# Editing a nanobody against dihydroneopterin aldolase

The target is dihydroneopterin aldolase, a folate biosynthesis enzyme, from Alphaproteobacteria.

Target sequence: MTTRDRIFVRDFVLPAEIGIYGHEFGRTQKVRFNVTVELAGSTRGARDLTTVMSYDIVTDAIRAILARGHIQFVEMLAEEIADAVLADERAACVHVRVEKLEIIDGGVGVEIVRERRAPGG

Starting nanobody: QVQLVESGGGLVQAGASLRLSCAASGSISGSSSEVMGWYRQAPGKQRELVAAIHLGNGATNYADSVKGRFTISRDRAKNMVYLQMNSLKPEDTAVYYCNFASFYGDVLISSWGQGTQVTVSS

A model of the two together, with the target as the first chain:
């Protein structure tokens, strides 16, 4: 049995410079983030933040990636978020959904799942 | 407000190296949402990211066209960010700008330097 505890960020919305069409450059549009992190260790008995990965790591990574400027594709944004989260060794797997909210009355975007690669391999 | 001053640009021959410096002053907290970077703009082209460094954890990101040749680094004590540019090519010719950006809540704040010219002759 391989159960993993999870932390998550749900429905986090920020202005993002994103897209490939001319009218998307020089402006932001609302993007919604849903990120779930499967932890390598258990939260059972954890007493401080150094034992359990903070969801602040996820929200800060999203903010920092968006702060770098224009991103062409939602797929690229999702991959960068996943890579940033998996840089923390406490993260074993990450689920990332990125949705543009201004294309239709609803969301369009991408959802990816990425696992930490085994060392040496 | 964050203020940025670039230096180190100039005219060099292809294959040479340059090191750009960016001195940052003002309210920099070192939070994980703060990013500094180098961007460049060649005549008739849009400004593009060259390299960025996250001030919280030191993580870096590079444009594909400069990977392996350029290195971004920082000196936390002096609030300095550097761009080491090796194996320069004529297509690296551009005005290079230092940038600071961070979110305050849901608001993105960014500051730009004045730019420093890099010209690479063949």
């Amino acid at each position: 049995m391989t159960t993993r505890d999870r932390i998550f960020v749900r429905d986090f919305v920020l202005p993002a410079e994103i897209g490939i069409y001319g009218h998307e450059f020089g402006r932001t549009q609302k993007v919604r983030f849903n990120v779930t992190v499967e932890l390598a260790g258990s939260t059972r008995g954890a007493r401080d933040l150094t034992t359990v990965m903070s969801y602040d790591i996820v929200t800060d990574a999203i903010r920092a990636i968006l702060a770098r400027g224009h991103i062409q594709f939602v797929e690229m944004l999702a991959e960068e978020i996943a890579d940033a989260v998996l840089a923390d060794e406490r993260a074993a797997c990450v689920h990332v959904r990125v949705e543009k909210l201004e294309i239709i009355d609803g969301g369009v975007g991408v959802e990816i799942v990425r696992e930490r690669r085994a060392p040496g391999g | 407000q964050v203020q940025l001053v670039e230096s180190g640009g100039g005219l060099v021959q292809a294959g040479a190296s340059l090191r750009l410096s960016c001195a940052a002053s003002g309210s920099i907290s070192g939070s994980s949402s703060e990013v500094m970077g180098w961007y460049r703009q060649a005549p008739g082209k849009q400004r593009e990211l060259v390299a960025a460094i996250h001030l919280g954890n030191g993580a870096t990101n590079y444009a594909d066209s400069v990977k392996g040749r350029f290195t971004i680094s920082r000196d936390r004590a002096k609030n300095m960010v550097y761009l080491q540019m090796n194996s320069l090519k004529p297509e690296d010719t551009a005005v290079y700008y230092c940038n600071f950006a961070s979110f305050y809540g849901d608001v993105l704040i960014s500051s730009w330097g004045q730019g420093t010219q890099v010209t690479v002759s063949s």

The site centres on a target helix bearing D60, R63, A64, L66, A67 and R68, beside strand residues L14 and P15 and neighbouring loops. Both chains are numbered sequentially, without an antibody scheme. Every structure and binding effect here is computed, not measured. Each trial edits the current lead, initially the starting nanobody, and is compared with it.

## Trial 1: V35L

Would you expect V35L to help this binder engage the target?

Prediction: No, it should greatly hinder engagement. The binder's V35, in CDR1, rests against the target's A64, A67 and R68. With leucine, no reliable complex emerges, suggesting little room for a longer side chain.

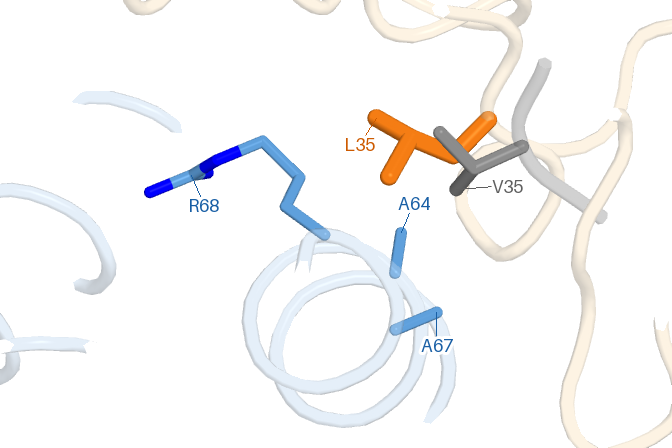
V35L near the target's A64, A67 and R68, with the old side chain gray, the new one orange and target residues blue. Here and below, any dashes link polar atoms that lie close in one sampled model; only those that persist from model to model count as bonds in the text.

## Trial 2: F103E

Is the F103E variant's binding stronger or weaker?

Prediction: Much weaker. The binder's F103, in CDR3, nestles among the target's L14, P15, R63 and L66. Glutamate leaves the pose uncertain: despite the nearby arginine, this largely nonpolar patch probably suits a ring better than a charge.

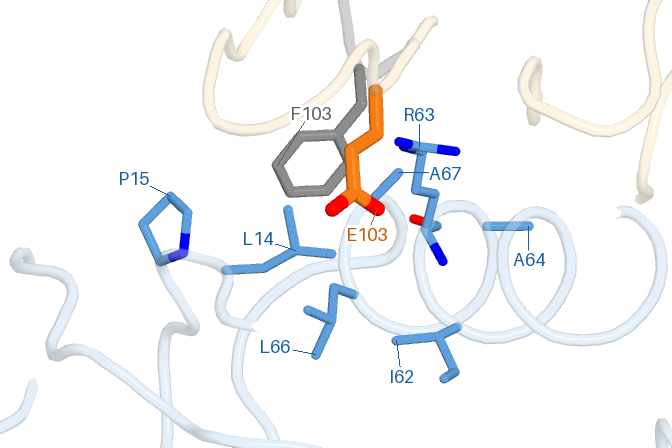
F103E, overlaid on the earlier pose, near the target's L14, P15, R63 and L66.

## Trial 3: V35N

How would V35N change engagement with the target?

Prediction: It weakens engagement. No dependable pose replaces valine's contacts with the target's A64, A67 and R68. Since both polar asparagine and greasy leucine lose out, valine's compact, branched shape may be what matters.

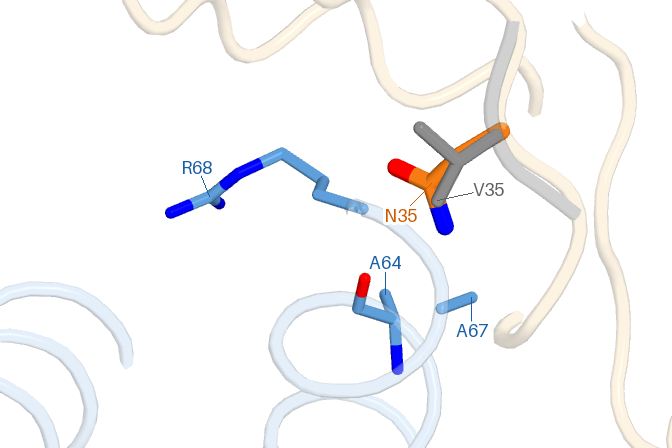
V35N, overlaid on the earlier pose, beside the target's A64, A67 and R68.

## Trial 4: S33D and F103H

What is the verdict on S33D with F103H?

Prediction: Strongly detrimental. The binder's S33, in CDR1, touches the target's R63, as does F103; the variant has no settled placement. Aspartate might be repelled by the target's D60, or histidine might be too polar, but the pairing hides which.

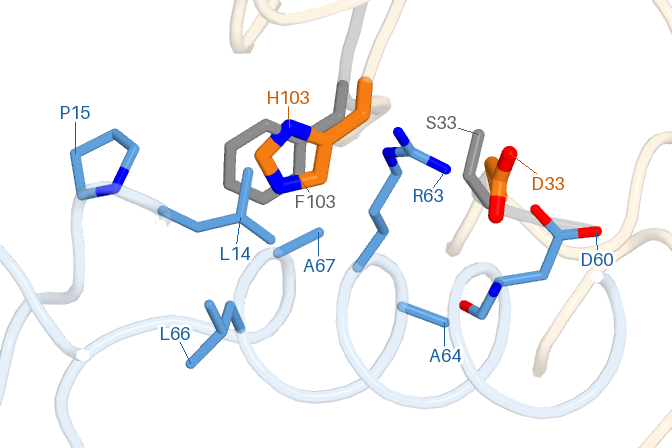
S33D and F103H, overlaid on the earlier pose, near the target's L14, D60 and R63.

## Trial 5: S33Y and F103V

What impact do S33Y and F103V have on binding strength?

Prediction: It falls sharply. Tyrosine adds bulk beside the target's R63, while valine removes the ring spanning the target's strand and helix. Either could explain why the binder finds no convincing position.

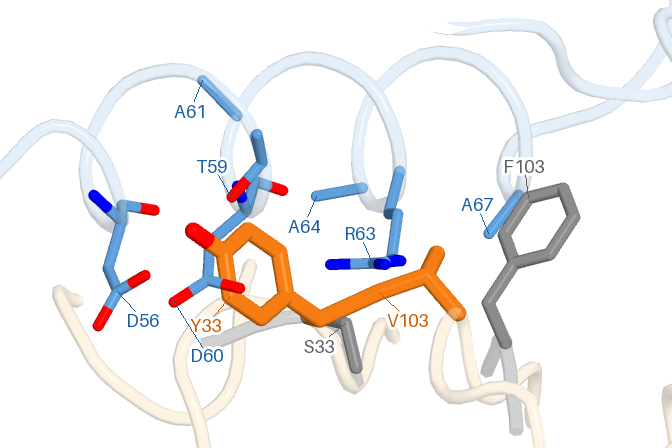
S33Y and F103V, overlaid on the earlier pose, near the target's D60, R63 and A64.

## Trial 6: F103Y and D106L

Would you expect F103Y with D106L to help?

Prediction: No, engagement should suffer badly. Tyrosine adds a hydroxyl to the binder's ring, and leucine removes a CDR3 charge that only grazes the target's V13, L14 and P15. The resulting pose is unreliable, and neither edit can be singled out.

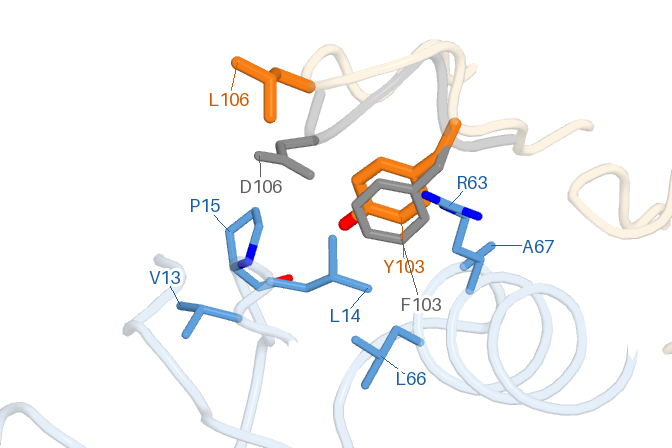
F103Y and D106L, overlaid on the earlier pose, near the target's V13, L14, P15 and R63.

## Trial 7: H54E and A101G

Do H54E and A101G make binding stronger or weaker?

Prediction: Far weaker. The binder's H54, in CDR2, meets the target's A64, and its A101, in CDR3, meets A67. Adding a charge and removing a methyl disturbs two small nonpolar contacts at once, and no trustworthy arrangement remains.

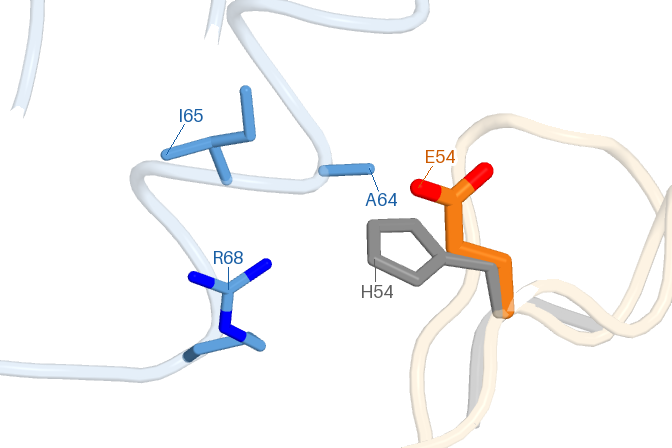
H54E, overlaid on the earlier pose, near the target's A64, I65 and R68.

## Trial 8: A52F and S102I

How would A52F with S102I change engagement?

Prediction: It weakens engagement greatly. The binder's A52, in CDR2, lies against the target's R68, while its S102, in CDR3, skims A67. Both replacements are bulkier, so crowding may explain the lack of a clear pose.

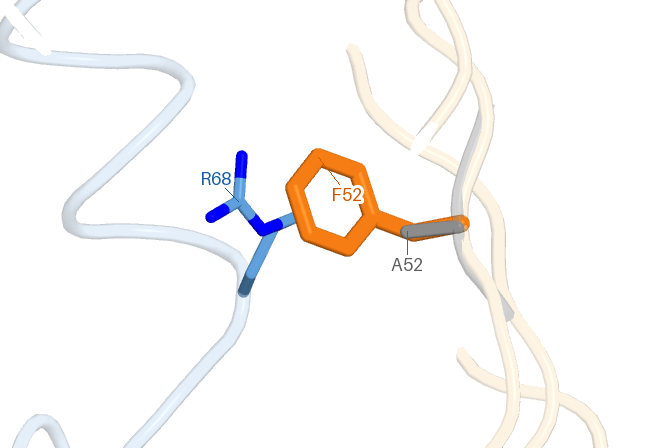
A52F, overlaid on the earlier pose, beside the target's R68.

## Trial 9: S32Y and A52F

What is the verdict on S32Y with A52F?

Prediction: Very detrimental. The binder's S32, in CDR1, hydrogen-bonds to the target's D60; the variant cannot be placed with confidence. Two losing pairs share A52F, making it suspect, though it is never tested alone.

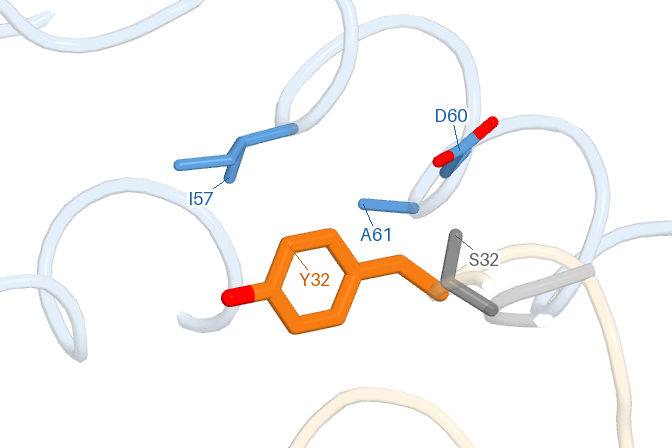
S32Y near the target's I57, D60 and A61.

## Trial 10: F103W and S110R

What impact do F103W and S110R have on binding strength?

Prediction: It increases greatly. Tryptophan keeps phenylalanine's contacts with the target's L14, P15, R63 and L66, adding a hydrogen bond to R63's backbone. In CDR3, where S110 has no lasting contact, arginine forms a salt bridge with the target's E17 and hydrogen-bonds to the backbone of L66 and A67. Carbonyls near a helix's end are often free to accept such bonds.

The binder's framework Y39 now leans on the target's R68, while its S33 loses R63 and V35 loses R68. Both edits enter the current lead.

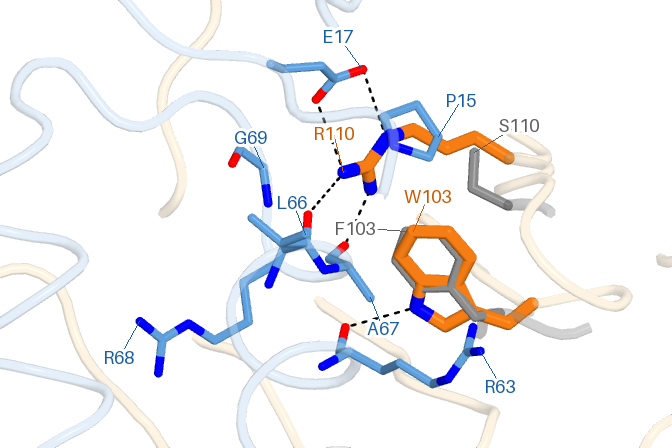
F103W and S110R near the target's P15, E17, R63, L66 and A67.

## Trial 11: L108S

Would you expect L108S to help this binder?

Prediction: No, it should hinder engagement severely. The binder's L108, in CDR3, covers the target's A67. Small, polar serine leaves the placement in doubt, perhaps by uncovering that surface or loosening the loop.

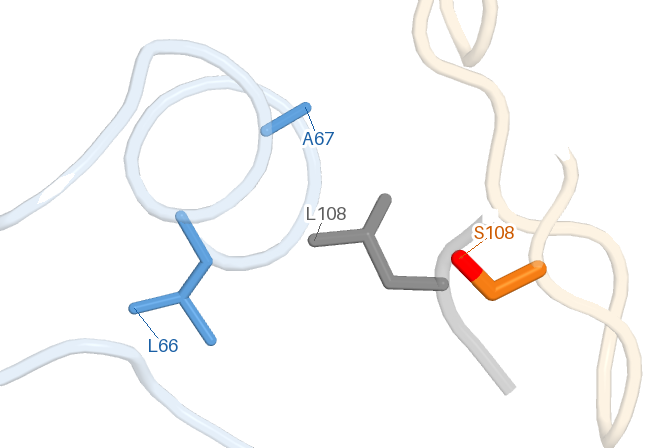
L108S, overlaid on the earlier pose, near the target's L66 and A67.

## Trial 12: S33I

Is the S33I variant's binding stronger or weaker?

Prediction: Stronger. The binder's S33 now has no persistent contact, whereas isoleucine reaches the target's D60, R63 and A64, plausibly because even charged residues offer carbon surfaces. The binder's V35 regains the target's R68, and its Y39 hydrogen-bonds to G69's backbone. S33I joins the current lead.

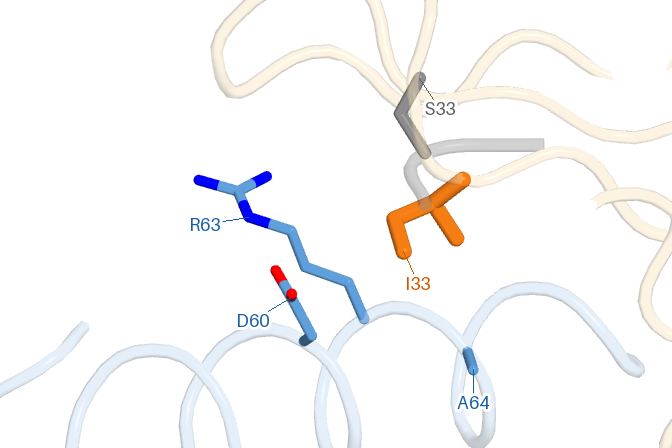
S33I against the target's D60, R63 and A64.

## Trial 13: R110S

How would R110S change engagement?

Prediction: It weakens engagement substantially. Serine loses the salt bridge to the target's E17 and the backbone bonds to L66 and A67. The binder's V35 and Y39 also lose their newly gained contacts. This single reversion shows that arginine matters in its own right.

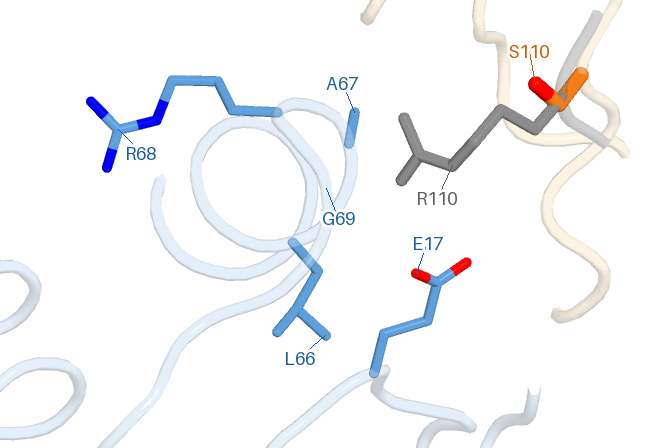
R110S near the target's E17, L66 and A67.

## Trial 14: W103F and R110S

What is the verdict on W103F with R110S?

Prediction: Heavily detrimental. Phenylalanine touches the same target residues as tryptophan but cannot hydrogen-bond to R63's backbone, and serine again forfeits arginine's contacts. Because R110S alone is so costly, tryptophan's own contribution remains unresolved.

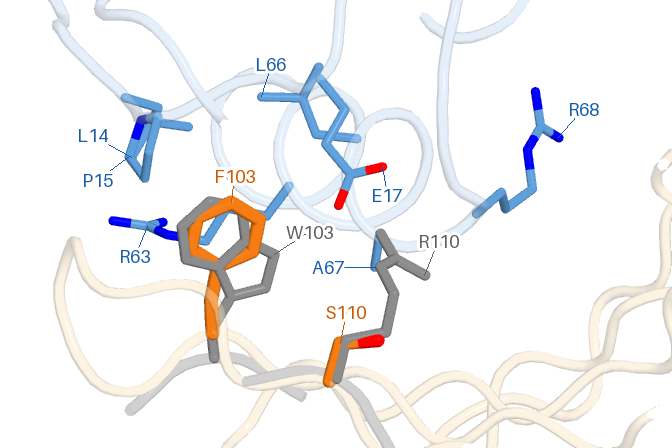
W103F and R110S near the target's L14, P15, E17, R63 and A67.

## Trial 15: A101G

What impact does A101G have on binding strength?

Prediction: It increases. Glycine only brushes the target's A67, which alanine rests against. The binder's L108 trades A67 for the target's E17, its framework L49 reaches R68, and its Y39 loses the bond to G69. Removing the methyl may let the interface resettle, though the contacts do not clearly explain the gain.

A101G joins the current lead. Its earlier loss could reflect H54E or the different background.

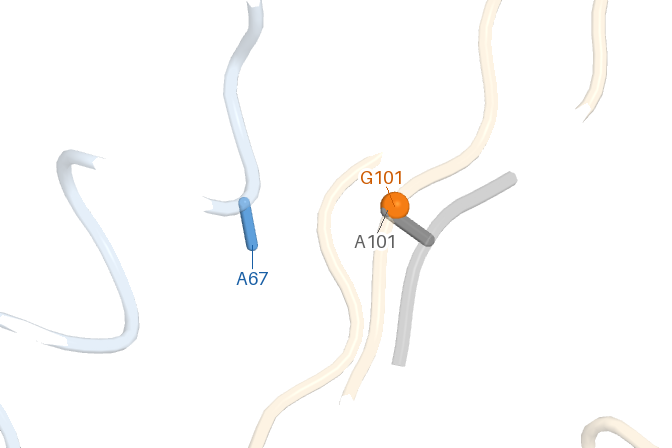
A101G beside the target's A67.

## Trial 16: I28L

Would you expect I28L to help this binder?

Prediction: No, engagement seems unaffected. Neither side chain at this CDR1 position keeps contact with the target, so the swap probably matters little. The current lead keeps I28.

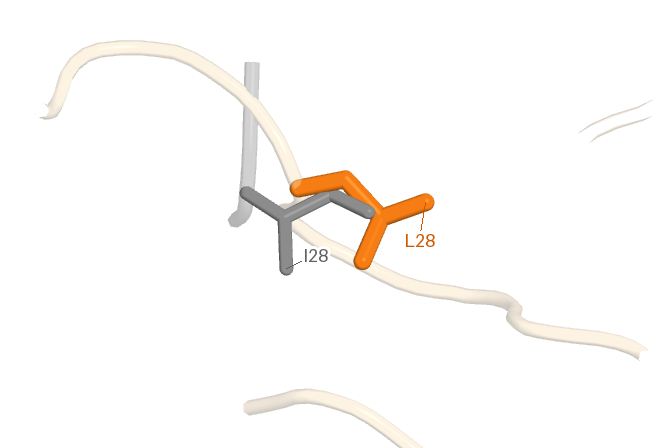
I28L, with no target residue close enough to draw.

## Trial 17: D106N

Is the D106N variant's binding stronger or weaker?

Prediction: Neither; about equal. The binder's D106 now touches the target's L14 and forms a salt bridge with R63. Asparagine keeps the L14 contact and hydrogen-bonds to R63 instead, so the charge appears dispensable. The current lead keeps D106.

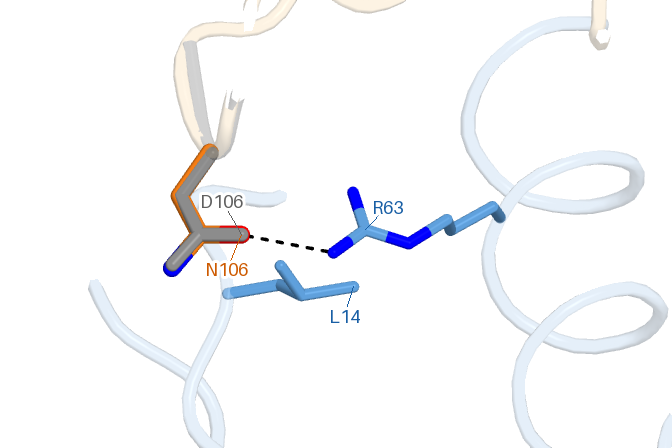
D106N beside the target's L14 and R63.

## What this target wants

The best design carries S33I, A101G, F103W and S110R. It is predicted to bind far better than the start, with a confidently modelled interface.

Final sequence: QVQLVESGGGLVQAGASLRLSCAASGSISGSSIEVMGWYRQAPGKQRELVAAIHLGNGATNYADSVKGRFTISRDRAKNMVYLQMNSLKPEDTAVYYCNFGSWYGDVLIRSWGQGTQVTVSS

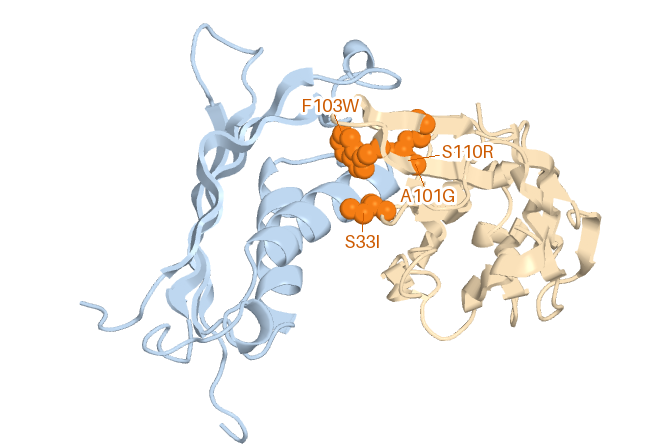
The final complex, with the target pale blue, the binder pale orange and changed side chains as orange spheres.

In CDR3, the predictions favor arginine at 110, linking the target's E17 to the backbone of L66 and A67, and a large, mostly nonpolar ring at 103 among L14, P15, R63 and L66. Tryptophan serves there, though its edge over phenylalanine is unproven. They also favor leucine at 108, glycine at 101 in this background, and either aspartate or asparagine at 106.

Along the target helix, they favor nonpolar, branched side chains: isoleucine at binder position 33 and valine at 35. The binder's Y39, L49, A52 and N61 surround the target's R68.

The predictions argue against leucine or asparagine at 35, glutamate at 103, and serine at 108 or 110. Bulk at 52, and histidine, valine or tyrosine at 103, also look risky, but that evidence comes only from paired edits.